# A minibinder against a bacterial Roadblock/LC7 protein

Target, a bacterial Roadblock/LC7 domain-containing protein: MFEQEMNTVLSFLRGAKGILLMGQDGIAIEQYTKGSVENFEEISIEMSQILVQIGQITQQNELGSMKEMIFYTNKNTIMIHVMNHDIFLALLLDDQENLGKSRFALQKITPDIKMKLKL

Starting binder, 90 residues: SDKEKIKALKELKADLEELLKEIDKSELEDSIKKFIDLLRKYKDVAEEIAGNEKILAILLNPENYSNNQILKEYVSFVIEASQDKIDELQ

Predicted complex (target, then binder):
Amino acid sequence: MFEQEMNTVLSFLRGAKGILLMGQDGIAIEQYTKGSVENFEEISIEMSQILVQIGQITQQNELGSMKEMIFYTNKNTIMIHVMNHDIFLALLLDDQENLGKSRFALQKITPDIKMKLKL
Amino acid sequence: SDKEKIKALKELKADLEELLKEIDKSELEDSIKKFIDLLRKYKDVAEEIAGNEKILAILLNPENYSNNQILKEYVSFVIEASQDKIDELQ
């Protein structure tokens, strides 16, 4: 359903390994990868559970709604873009990808995804 | 012409490189204004970098730049994109 949008991001960002569209209920809507990324679906499910808990912490402590989260490992960068309170994009990047380019890429496809999801 | 575009891209790139050096020494609002002013000054080539006028509006929205690090990342992206476009046209 979102193959064109996801392929646009993955081809634009040389360092992108995968992209996930997910609901805050922890259910992946769709995922796309460049080549073989083992366990990406399992990792994505686990990440969504953590994001729900982070969202609860920020809301319960009156910190507002989470908009973006970025974290680094010694091998990768993971960028989370919140589209609304129910839906977010997760982008798995190589350590060397430009974050400004990555944000721009996600911002470019957000309107089309929202329209297809009737948001 | 391609010669005019290459000239504008080189000027945009050089001005953005100067801005990049000054972001940490300046107020964020002043740096954002300078970035947006440069994109408007070189609107024709900035629009080609973005893809179209509607997508350029993303870069022109000051609310996208909440801190110095984010602004530097976007400025760096446009610098790279300007050079890539120069290389394509040459």

The site comprised the target's helical residues F12, L99, G100, K101, R103, F104, Q107 and K108, with loop residues K67 and N98. The binder met it through helix 4 (I55, I58, L59), loop residue N64 and helix 5 (E73, Y74, F77). All structures and binding outcomes here were computed, not measured.

Each round was compared with the parent sequence, the best design so far. Replacements are always in the binder, and the residues they contact belong to the target.

## Helices 4 and 5 and their surroundings

Round 1 introduced Y74L/S76L/E80D. Y74 had rested against R103 and F104 and hydrogen-bonded to Q107, while S76 and E80 grazed N98. Predicted binding was much weaker. The variant could not be placed reliably on the target, perhaps because leucine lacks tyrosine's ring and hydroxyl.

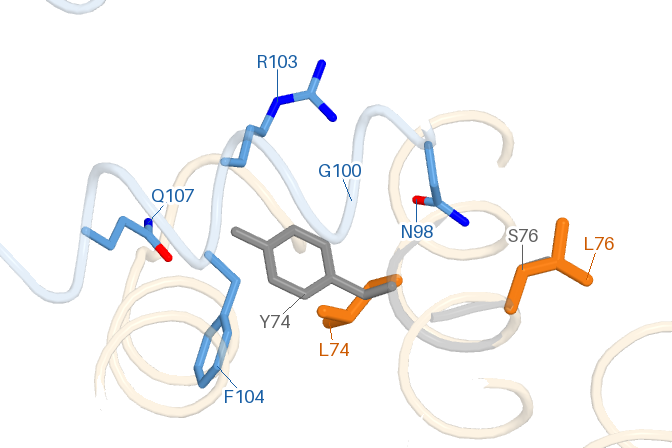
Y74L and S76L overlaid on the parent's pose near N98, R103, F104 and Q107, with old side chains gray, new ones orange and target residues blue. Throughout, dashed lines are the polar contacts of just the one model drawn; the text goes by what most predictions agree on, which may be fewer bonds.

Round 2 tested A50V/N64H/S76N. N64 had hydrogen-bonded to Q107; A50 brushed F104, and S76 brushed N98. The variant underperformed in silico. Its position was uncertain, though histidine may have been unable to reproduce the amide's bond.

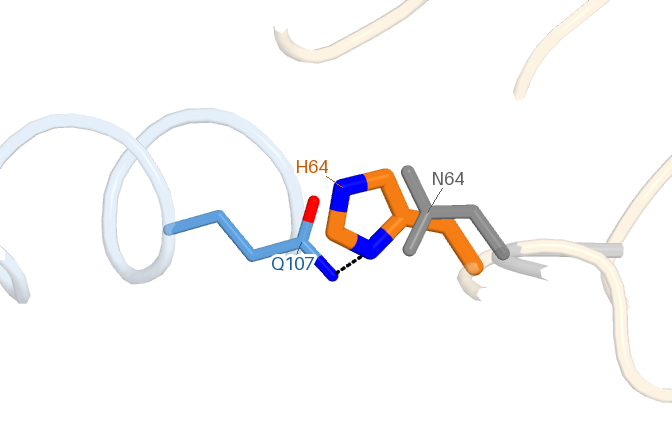
N64H beside target Q107.

In round 3, N64Y/F77Y/E80D altered that Q107 partner, the light contact with N98, and F77, which lay against F12, G100, K101 and F104. The set was predicted to be very harmful. No dependable complex emerged; an added hydroxyl might have been awkward in F77's largely nonpolar seat.

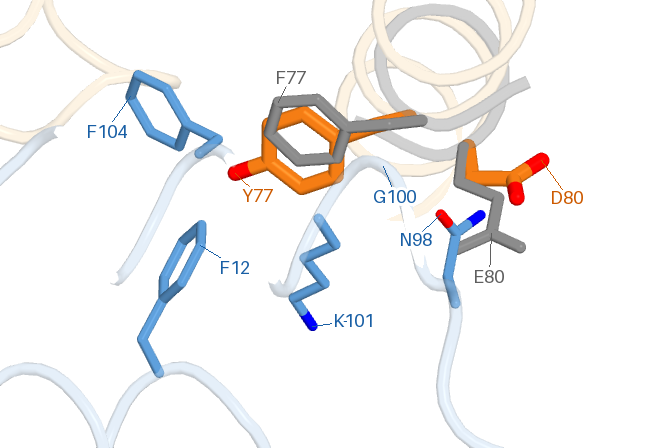
F77Y and E80D with target F12, N98, G100, K101 and F104.

Round 4, A50Q/I58T/F77M, changed three neighbours of F104, including I58, which also touched Q107 and K108. It was expected to hurt considerably. The binding geometry was unresolved, but a smaller, polar threonine and a flexible methionine plausibly covered F104 less well.

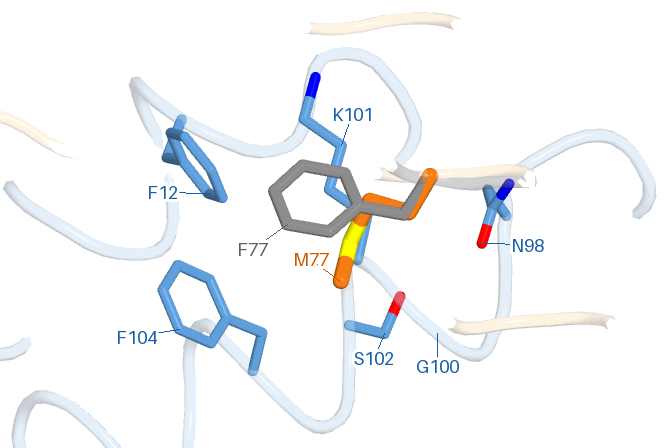
F77M overlaid on the parent's pose near F12, G100, K101 and F104.

Round 5 made I58V/L59I/I70F. I58 and L59 had both leaned on F104, and I70 just reached R103. Predicted binding fell sharply, and no pose was trustworthy. All three stayed hydrophobic, suggesting that shape mattered as well as polarity.

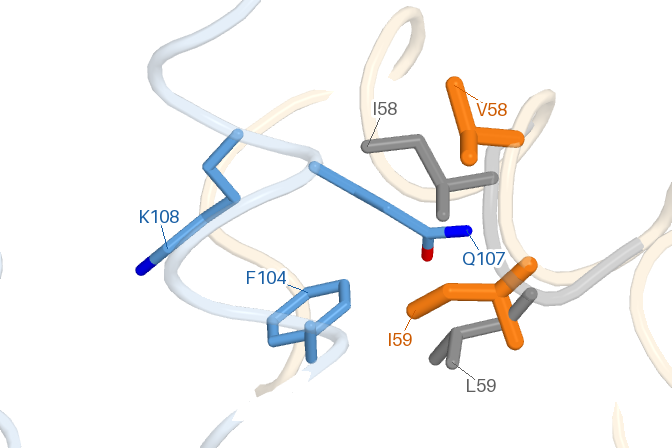
I58V and L59I overlaid on the parent's pose near F104, Q107 and K108.

I70W/F77D/E80H, in round 6, replaced the ring beside G100 and F104 and the marginal contacts with R103 and N98. It underperformed badly in silico. Its contacts could not be established, although burying aspartate where a phenyl ring sat would usually be costly.

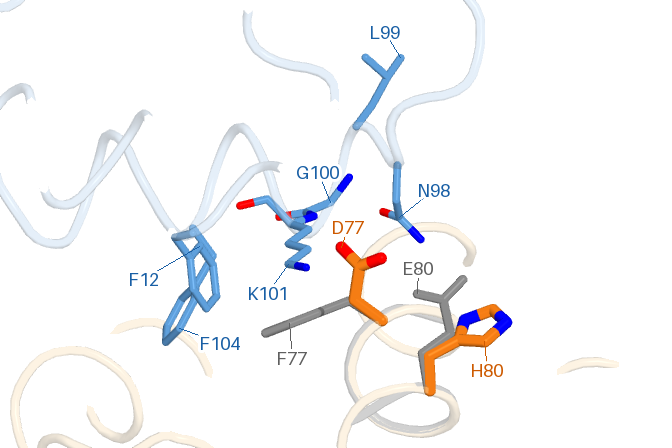
F77D and E80H overlaid on the parent's pose near F12, N98, G100 and F104.

## The aromatic pair and its neighbours

Round 7 combined A50I/Y74R/F77M, removing both helix 5 rings that touched F104 and enlarging the alanine at its edge. Predicted binding was far weaker. The docking was uncertain, but arginine would have put a positive charge near the target's R103.

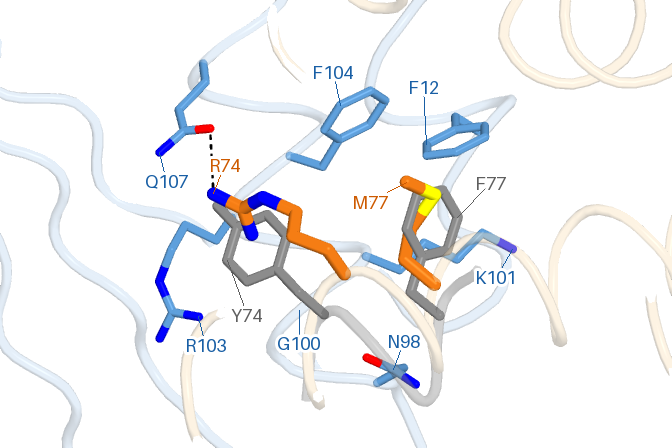
Y74R and F77M with target F12, R103, F104 and Q107.

Round 8 brought N64G/E73M/F77Y. Alongside N64's bond to Q107 and F77's seat by G100, this involved E73, which touched L99 and formed a salt bridge with R103. The combination was expected to hurt. No clear pose resulted; glycine and methionine could not have kept those polar links, but their share of the loss was unknown.

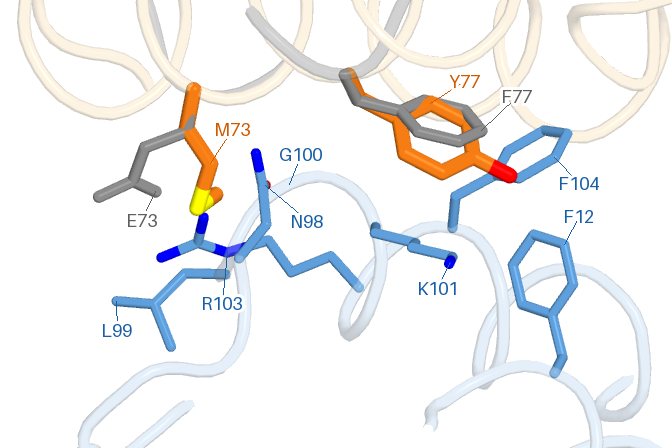
E73M and F77Y overlaid on the parent's pose near L99, G100, R103 and F104.

In round 9, A50G/I55V/Y74W changed three residues around F104, with I55 also contacting K108 and Y74 bonding to Q107. The result was predicted to be strongly harmful. Placement was unreliable. Tryptophan may have fitted poorly, or glycine may have loosened helix 3.

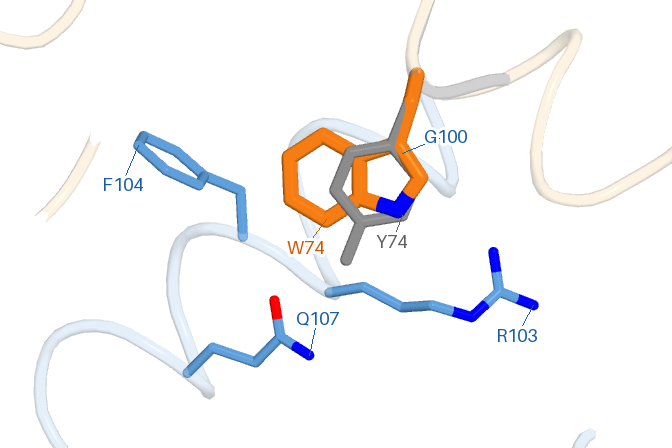
Y74W overlaid on the parent's pose near G100, R103, F104 and Q107.

Round 10, N64K/E73Y/Y74F, replaced both hydrogen-bond partners of Q107 and the acid paired with R103. Computed binding weakened greatly, without a credible pose. Phenylalanine kept the ring, so lost polar contacts or the new bulk at 73 were plausible causes.

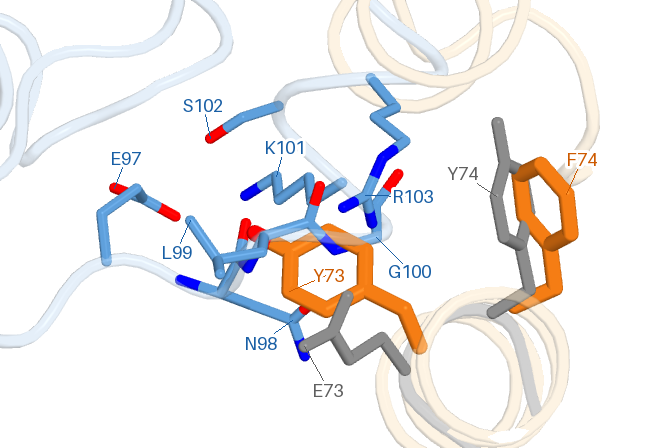
E73Y and Y74F overlaid on the parent's pose near N98, L99, G100 and R103.

Round 11 applied I55T/Y74H/F77Q to three side chains that had lain against F104. The variant underperformed by a wide margin in silico. Its arrangement remained undetermined, but smaller, more polar residues probably made a poorer cover for that ring.

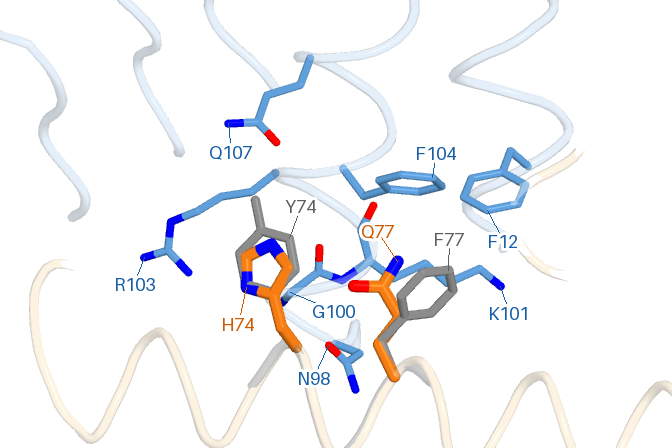
Y74H and F77Q overlaid on the parent's pose near F12, R103, F104 and Q107.

Y74H/F77Y/E80R followed in round 12, altering both rings on F104 and reversing the charge beside N98. Predicted binding was again much weaker, with no settled geometry. Histidine may have been too short to reach Q107, and arginine may have suited this basic surface poorly.

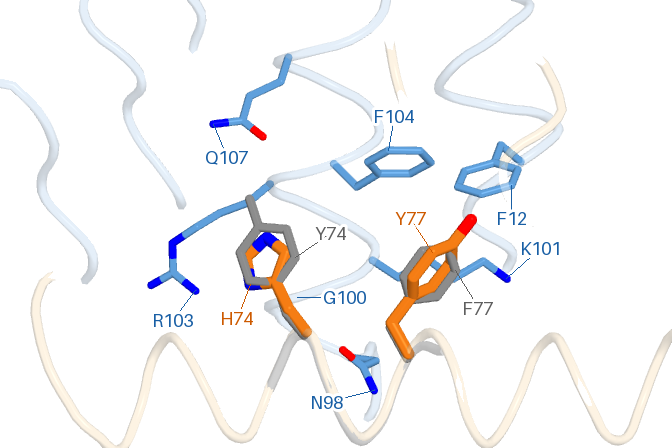
Y74H and F77Y overlaid on the parent's pose near F12, R103, F104 and Q107.

Round 13 tried I70Q/S76N/F77W, changing the light contacts with R103 and N98 and the ring beside F12 and G100. It was predicted to be highly harmful. Without a reliable complex, the larger ring could not be separated from the other replacements as a cause.

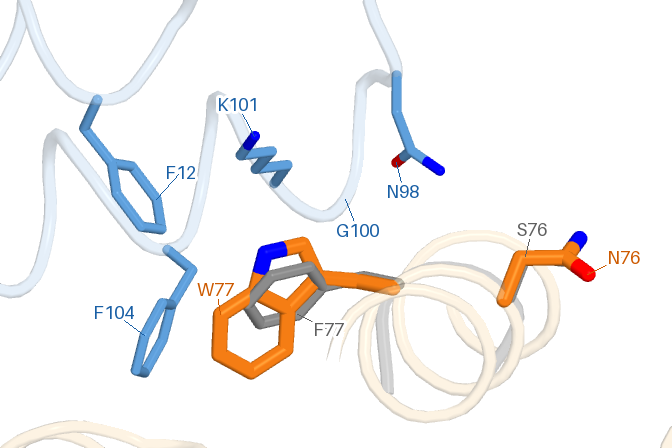
S76N and F77W overlaid on the parent's pose near F12, N98, G100 and F104.

## The K108 edge, helix 5 and the supporting helices

Round 14 introduced L20F/E22K/I55H. L20 and E22, in helix 1, had no persistent target contact, whereas I55 touched F104 and K108. The variant strongly outperformed in silico and became the parent sequence. H55 lay against K108, S76 gained a hydrogen bond to N98, and F20 and K22 made no lasting contact. Histidine may have suited the polar edge near K108, or the helix 1 replacements may have steadied the fold; none was tested alone.

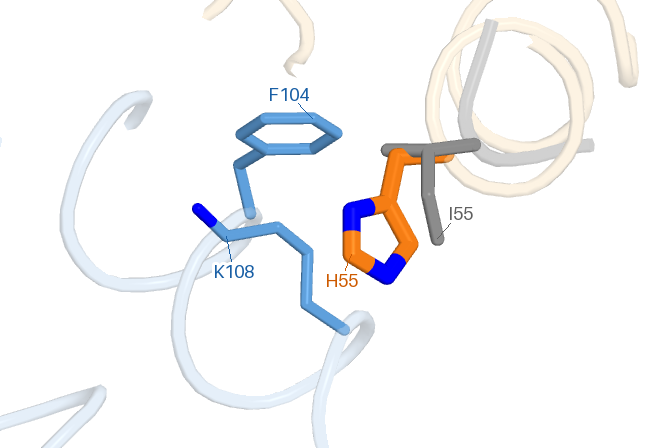
I55H with target F104 and K108.

Round 15 made E73A/F77W/E80M. In the new parent, E73 touched L99 and paired with R103, F77 met F12, G100, K101 and F104, and E80 hydrogen-bonded to N98. The set was predicted to be harmless but no improvement, and was not kept. A73 retained only L99, W77 lost G100, and M80 merely skimmed N98. Meanwhile N64 gained hydrogen bonding to R103, including through the backbone, and Y74 reached G100, which may have compensated. Tryptophan at 77 was thus tolerable in this setting.

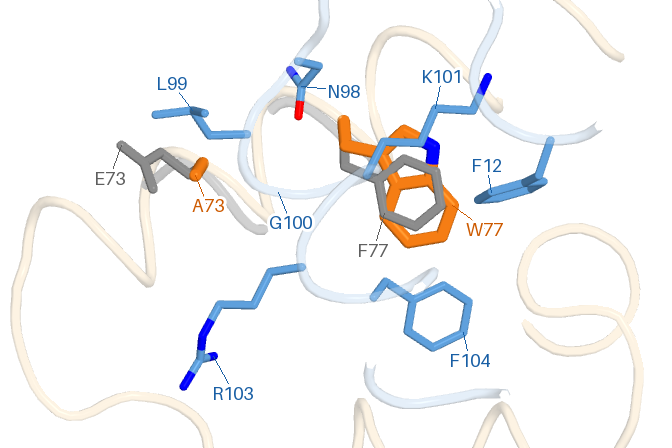
E73A and F77W with target F12, L99, G100, R103 and F104.

Round 16 tested K54Y/H55L/I58F in helix 4. K54 had formed a salt bridge with the target's D112, H55 had touched K108, and I58 had met F104, Q107 and K108. These replacements were expected to hurt severely. No convincing pose remained, possibly because the charge pair was lost or phenylalanine crowded position 58.

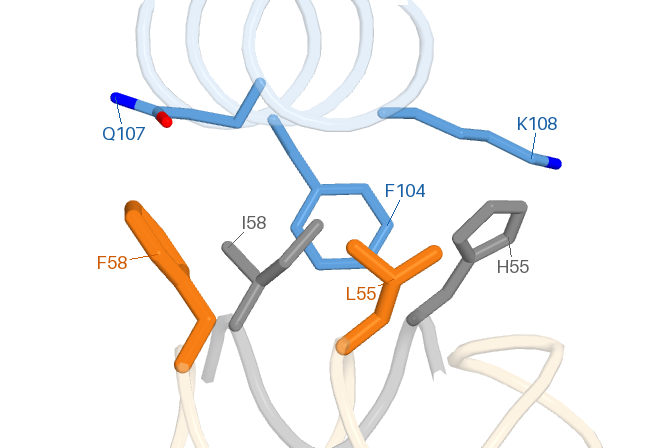
H55L and I58F with target F104, Q107 and K108.

In round 17, F35W/I36F/K41M changed helix 2 residues that had no consistent contact with the target. Predicted binding was stronger, and the replacements were carried forward. The new side chains made no lasting contact either, so the interface did not explain the gain. Better support within the binder's fold was one possibility.

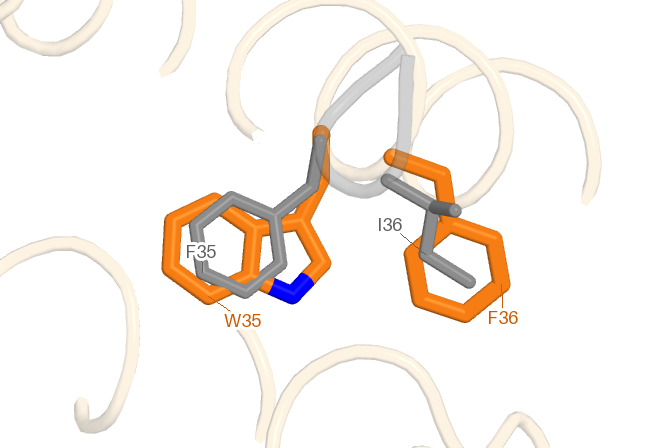
F35W and I36F, with no target residue close enough to be drawn.

## What the target wants

The best design was the round 17 variant, carrying L20F/E22K/F35W/I36F/K41M/I55H. It far outperformed the starting binder in silico, and its interface was modelled with confidence.

Final binder: SDKEKIKALKELKADLEELFKKIDKSELEDSIKKWFDLLRMYKDVAEEIAGNEKHLAILLNPENYSNNQILKEYVSFVIEASQDKIDELQ

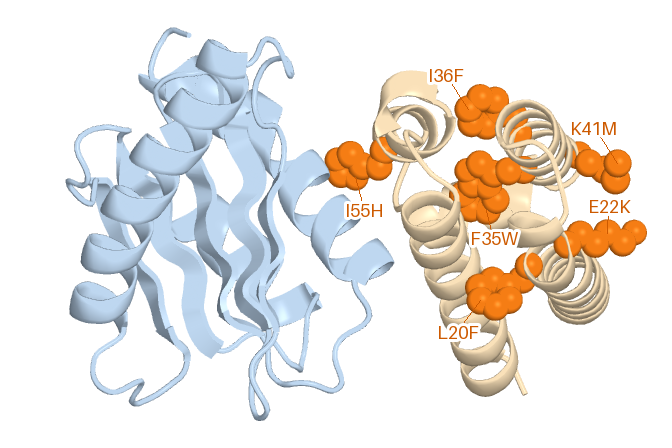
The final complex, with the target pale blue, the binder pale orange and side chains differing from the start as orange spheres.

The predictions favored a closely fitted cover for the target's F104, made by the binder's aliphatic I58 and L59, aromatic F77 and H55, which also met K108. Around it, they favored polar partners: an amide at 64 and tyrosine at 74 for Q107, an acid at 73 for R103, and serine at 76 and glutamate at 80 for N98. The bonds from 73 and 80 appeared dispensable when other contacts formed. Replacements away from the interface featured in both predicted gains, making the supporting helices worth exploring.

The predictions argued against replacing N64, Y74 or I58, since every variant that did so underperformed, and against aspartate, glutamine, methionine or tyrosine at 77, where only phenylalanine and, in one setting, tryptophan were tolerated. Because replacements always came in groups, these preferences remained inferences about individual positions.